Target, a fucolectin tachylectin-4 pentraxin-1 domain-containing protein: MKLLLLAVLVWTASDEASADKNLALQGRATMSSIFKDTESHWGYLGMAINAIDGNPDTDYYHGSCFHTHTELSPWWRVDLLRSYRISRITITNRGDCCRSRINGAEILVGDSLTNNGNNNPRCAVVTSLPDGGTQTYYCRNMVGRYVNIVLTGKTECLHLCEVQVFGENLPNEHPCF

Starting design, a 63-residue minibinder: GISLKELKEEFSSIAQQKLISIQMAQNDAGVEERKELREEKKELKKEGKEYLDKLDKEIKKEE

Predicted structure:
Amino acid sequence: MKLLLLAVLVWTASDEASADKNLALQGRATMSSIFKDTESHWGYLGMAINAIDGNPDTDYYHGSCFHTHTELSPWWRVDLLRSYRISRITITNRGDCCRSRINGAEILVGDSLTNNGNNNPRCAVVTSLPDGGTQTYYCRNMVGRYVNIVLTGKTECLHLCEVQVFGENLPNEHPCF
Amino acid sequence: GISLKELKEEFSSIAQQKLISIQMAQNDAGVEERKELREEKKELKKEGKEYLDKLDKEIKKEE
């Protein structure tokens, strides 16, 4: 009985105090460039929003991933619309090809748009992911409004099929029960 | 008067414009509308692919 009561209290407090929700689903995305596929029927299939629309499909041709041109230091950014305490970021790689293009990408978290947000502090570096692989990176509760993913110093395409950002509101004056 | 290749190009252009419009609207939408636009995008791609696949088969027959 004592352990059951503690579990109930912890459960309800956790739900109210630290909603573990994907903050990116309400954000606005942009990217350094948008690949125009001149050989498909669809043209601009890989717009930035595709990584934060809640569709984890990893086949680029299904319209579920963003895709830049081949360019120096390609990047993608989500604006969370306000600053949050970011606990972790989960990314899902493209599944239909090209798994190594993401290798070395930096995940950046911060409040600055200087250099398109690419000067913000680093949460993590993506070392490698399998085709369609999903990996979570823990950001140690960094504070930021902007999450950037950038292949600094590489001439490459950047593409991902889902980016999830988990965190919580910054503290306020009114604690909840 | 219009060749099958020209018809394919015209349809592709219209479908591409619609796809861009849906994706732009998603980026400005709240969570629930974003989900609805995602389904609209899936439907556009499904119906468009079916039509374009039929055109490709007919073009191949003429070649």

The site consisted mostly of target loops and short helical segments. At one end lay the side chains of H41, W42 and L45, in the middle M47, I49 and N50, and at the other end accessible backbone around L25, G27 and I52. The binder spanned this surface with two helices. Each step mutated the best design so far, termed the incumbent, and was compared with it. All structures and binding effects were computed, and would need confirmation by experiment.

For the R34I variant, the predicted binding affinity declined sharply. In the incumbent, R34 on the second helix donated hydrogen bonds to the backbone of target L25, G27 and I52, and lay against I49 and D53. The variant could not be placed reliably, but a short, nonpolar isoleucine presumably could not replace those bonds.

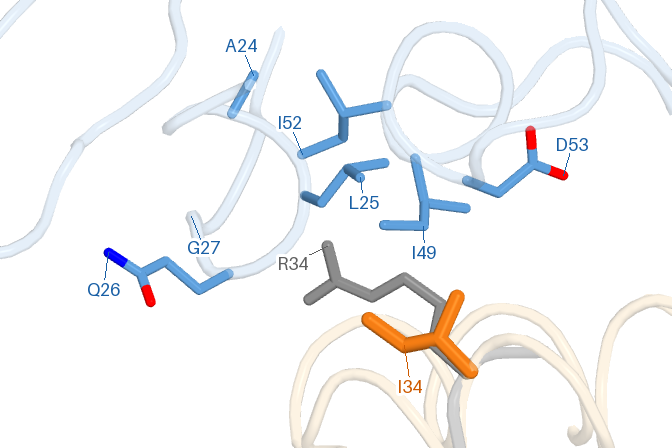
R34I laid onto the earlier design's pose, with the old side chain gray, the new one orange and target residues, including L25, G27 and I52, blue. The close-ups each come from a single predicted structure, whose polar contacts are dashed; the discussion ignores those that don't recur across predictions.

Following Q16E, the computed affinity for the target decreased greatly relative to the incumbent. Q16, on the first helix, had hydrogen-bonded to the backbone of target H41 and rested on H41 and W42. No dependable complex emerged for the variant. Glutamate has nearly the shape of glutamine, which suggested that the lost amide donor or the added charge was responsible.

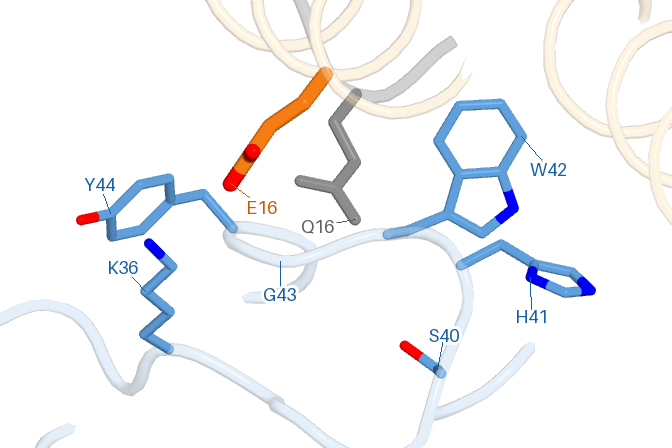
Q16E beside target S40, H41, W42 and their neighbours.

The next change was K8A, and the binder's modelled hold on the target became looser. K8, on the first helix, had only grazed target H41, and the variant's position on the target was uncertain. So marginal a contact did not explain the loss.

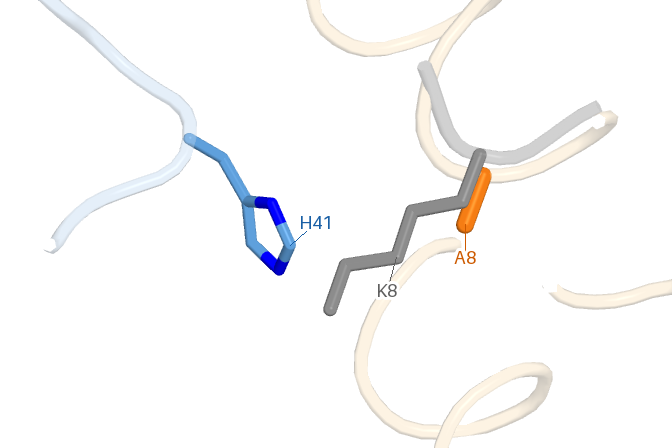
K8A with target H41.

Given D28Q, the variant was expected to surpass the incumbent in binding the target, and it became the new incumbent. Both side chains, at the end of the first helix, made only glancing contact with target R28. The contacts offered no clear reason for the gain, nor would charge alone have favored removing an acid near an arginine.

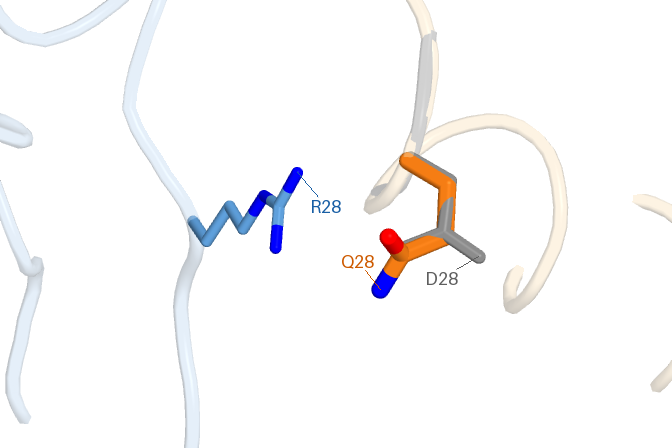
D28Q with target R28.

The paired mutations L19M and G48I brought a steep decline from the incumbent in predicted affinity. L19, on the first helix, had packed against target W42 and L45, while G48, on the second, just brushed W42. The variant had no trustworthy pose. Methionine may have fitted less well, or isoleucine may have crowded the tryptophan, but the effects could not be separated.

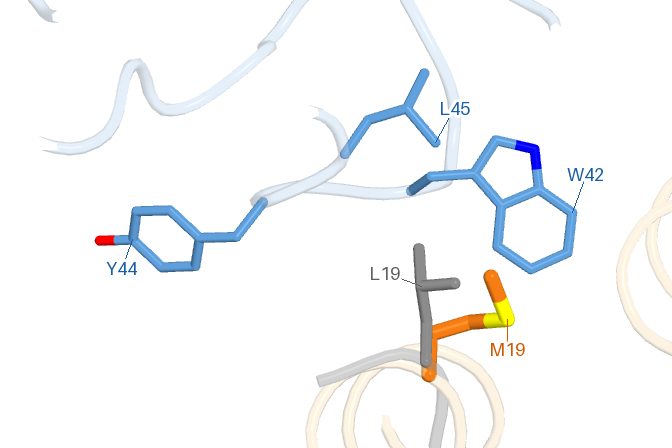
L19M laid onto the earlier design's pose, with target W42, Y44 and L45.

For the V31Y variant, the computed affinity declined. V31, early in the second helix, had contacted target L25 and Q26, whereas tyrosine retained only L25. Further along, binder K45 exchanged its packing against target H62 for a hydrogen bond to that residue's backbone. The compact valine appeared to suit this edge of the site better than a large ring.

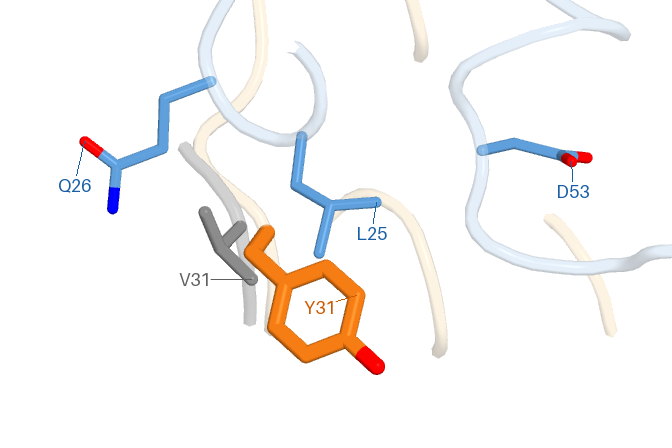
V31Y with target L25, Q26 and D53.

Predicted affinity following Q16Y decreased markedly against the incumbent. No reliable placement was obtained to set against the glutamine's contacts with target H41 and W42. Together with Q16E, this suggested that the position needed a neutral hydrogen-bond donor of modest size, able to approach the backbone of H41.

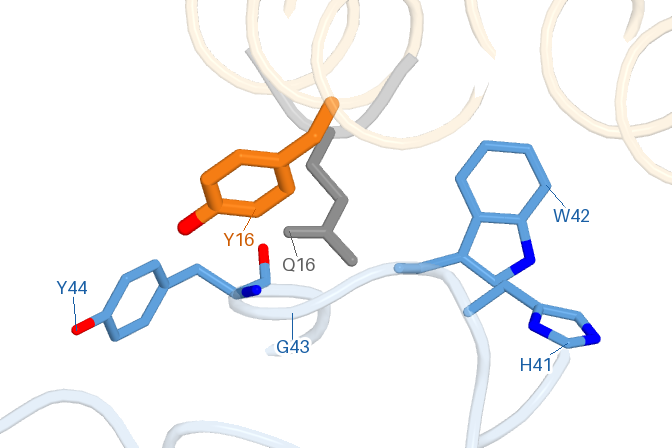
Q16Y laid onto the earlier design's pose, with target H41, W42, G43 and Y44.

With R34F and L52F made together, the modelled hold on the target was far looser, and the binding geometry was left unresolved. Phenylalanine could not reproduce the hydrogen bonds of binder R34 to the target backbone, a likely cause in view of R34I. Binder L52, on the second helix, had leaned on target H41, and the effect of enlarging it was not isolated.

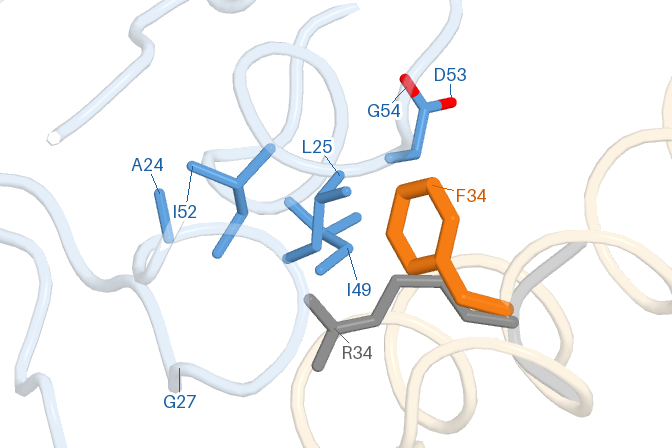
R34F laid onto the earlier design's pose, among target residues including L25, G27, I49 and I52.

Given R38K, the variant was expected to fall far short of the incumbent in binding. R38, on the second helix, had hydrogen-bonded to the backbone of target D53 and G54 and packed against D53 and N55. The lysine variant could not be positioned with confidence. Positive charge alone was apparently insufficient, perhaps because lysine lacks the reach and planar arrangement of donors found in arginine.

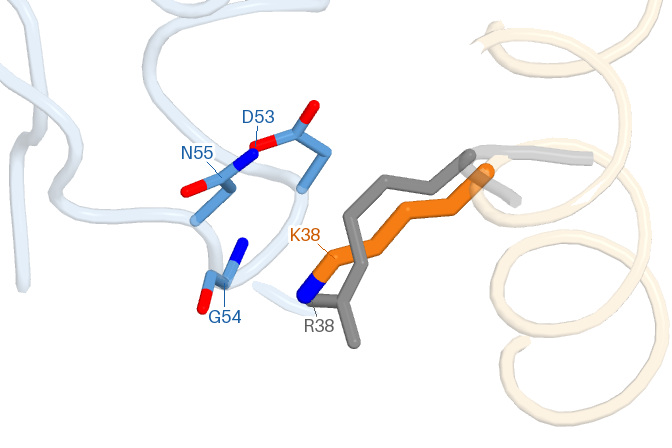
R38K with target D53, G54 and N55.

K45E produced no appreciable departure from the incumbent in predicted affinity and was not retained. K45, on the second helix, had lain against target W42, L45 and H62 and bonded to the backbone of Y61. Glutamate kept only the W42 contact. Tolerance of this charge reversal implied that the lysine's amino group contributed little overall.

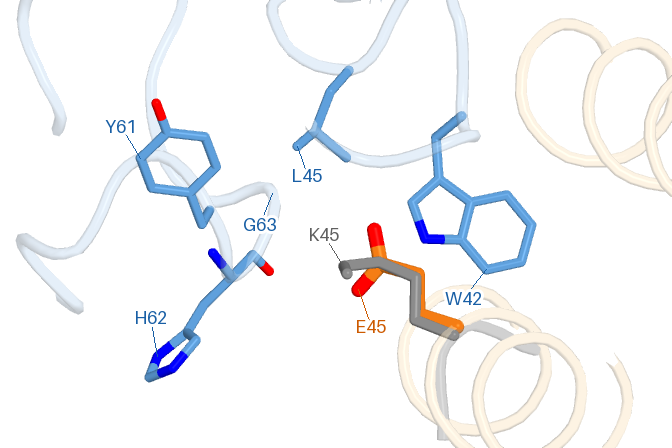
K45E with target W42, L45, Y61, H62 and G63.

For the L44F variant, the computed affinity held steady, and the incumbent remained. Leucine and phenylalanine at this second-helix position both rested against target W42. There seemed to be room for an aromatic ring, although it reached no new partner.

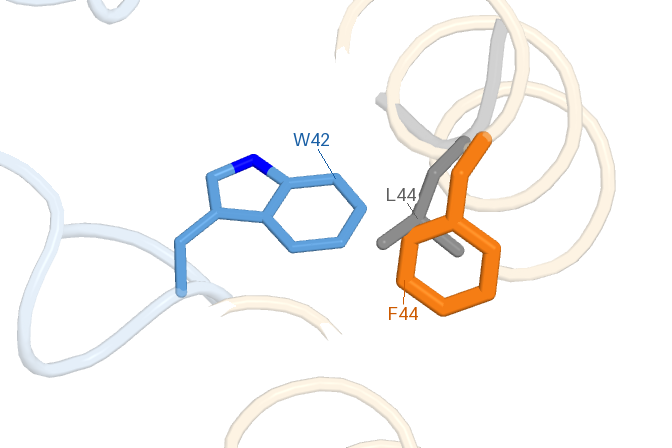
L44F with target W42.

Following Q23A, the binder's predicted affinity decreased steeply from that of the incumbent. Q23, on the first helix, had occupied the middle of the site, hydrogen-bonding to target N50 and the backbone of Y44 while contacting M47 and I49. The variant yielded no credible pose. Truncation to a methyl group probably sacrificed both the polar bonds and much of the packing.

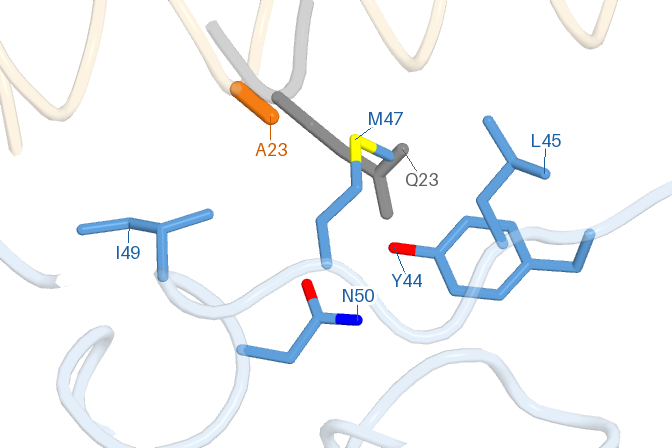
Q23A with target Y44, L45, M47, I49 and N50.

The change K45I made the modelled hold on the target much tighter, and it was carried forward alongside D28Q. Isoleucine packed against target W42 and L45, giving up the lysine's bond to Y61. Elsewhere, binder Q23 gained a hydrogen bond to the backbone of target M47, and binder K41 formed a salt bridge with target D53. Since lysine and glutamate had fared alike, the gain plausibly came from covering a hydrophobic patch with a side chain that carried no charge to be stripped of water.

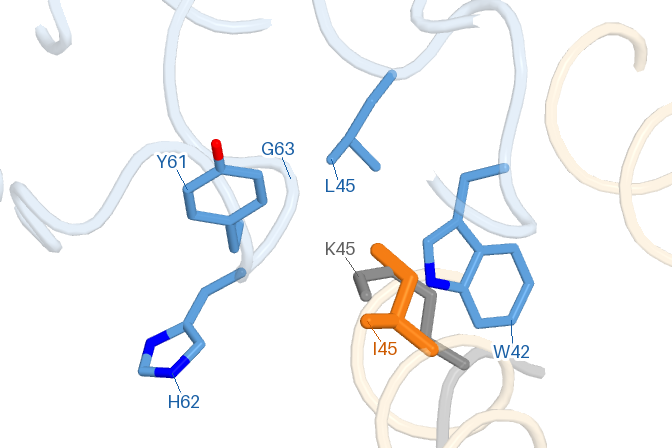
K45I with target W42, L45, Y61, H62 and G63.

Given S12R and R38L, the variant was expected to bind more strongly than the incumbent, and both mutations were kept. S12, on the first helix, had scarcely reached target H41, whereas arginine lay against it and hydrogen-bonded to the backbone of S40 and H41. Binder L38 lost the arginine's backbone bonds and retained contact only with target N55. Binder D53 also gained a hydrogen bond to target H41, while binder Q16 ceased to pack against that residue. The new bonds may have outweighed those lost, or leucine may have been easier to accommodate than a poorly satisfied lysine charge, but neither mutation was tested alone.

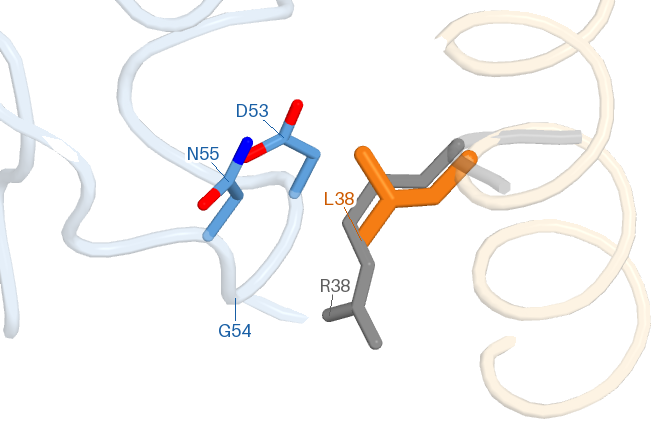
R38L with target D53, G54 and N55.

Q23R with L44A gave a large decline from the incumbent in computed affinity. Arginine still contacted target M47 and I49 but made none of the glutamine's hydrogen bonds, and alanine hardly reached target W42. Along the first helix, Q16 lost its bond to target H41, L19 its contact with target L45, and I20 its contact with target Y44. This suggested that the helix was less well seated, although either mutation could have contributed.

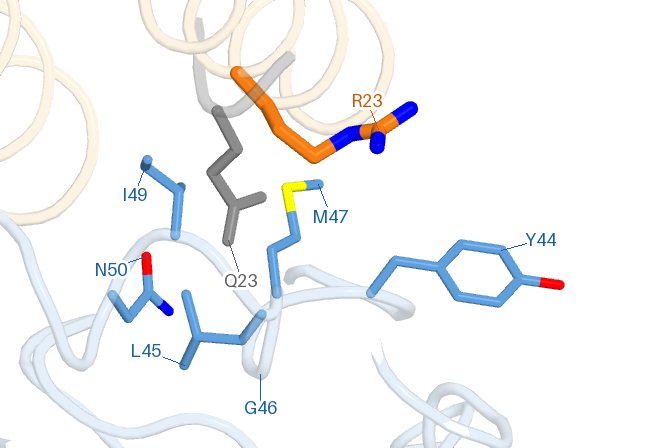
Q23R among target residues including Y44, M47, I49 and N50.

For the variant carrying R34M and L52Y, the predicted affinity declined greatly. Methionine preserved the packing against target I49 and D53 but none of the arginine's backbone bonds, while tyrosine stayed against target H41 and added a bond to its backbone. Binder R12 lost its bond to target H41, and binder Q23 lost its bond to target M47 and its contact with I49. Although the mutations were not separated, the result agreed with the earlier inference that nonpolar bulk could not replace arginine at position 34.

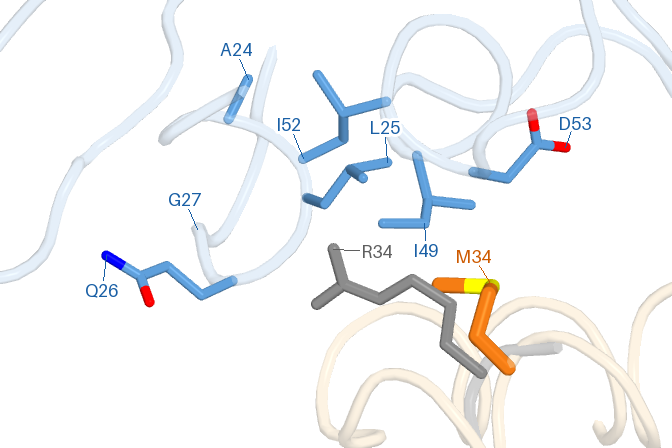
R34M among target residues including L25, G27, I49, I52 and D53.

The best design overall carried S12R, D28Q, R38L and K45I. It was predicted to bind far better than the starting design, through a confidently modelled interface in which binder Q28 also hydrogen-bonded to target R28 and binder I45 also touched target H62.

Its sequence was: GISLKELKEEFRSIAQQKLISIQMAQNQAGVEERKELLEEKKELIKEGKEYLDKLDKEIKKEE

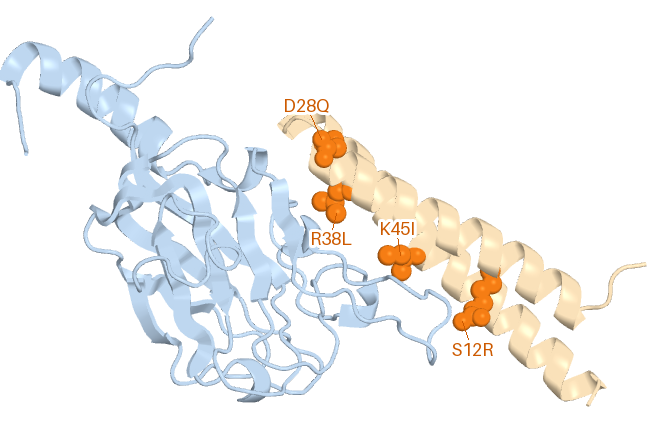
The whole final complex, with the target pale blue, the binder pale orange and the side chains that differ from the start as orange spheres.

Taken together, the predictions favored a binder that offered well-placed hydrogen-bond donors to the target's exposed backbone: arginine at position 34 for target L25, G27 and I52, glutamine at 16 for target H41, and glutamine at 23 for target Y44 and M47, with a further bond to N50. Around target W42 and L45 they favored nonpolar side chains, most clearly isoleucine at binder position 45, accompanied by leucine at 19 and either leucine or phenylalanine at 44. At the margins, lysine at 8, glutamine at 28 and valine at 31 were preferred to the alternatives tried, while arginine at 12 and leucine at 38 were supported only as a pair. The predictions disfavored lysine in place of arginine at 38, methionine at 19 combined with isoleucine at 48, and, most consistently, any tested replacement of binder Q16, Q23 or R34, even one that preserved the shape or packing of the original side chain.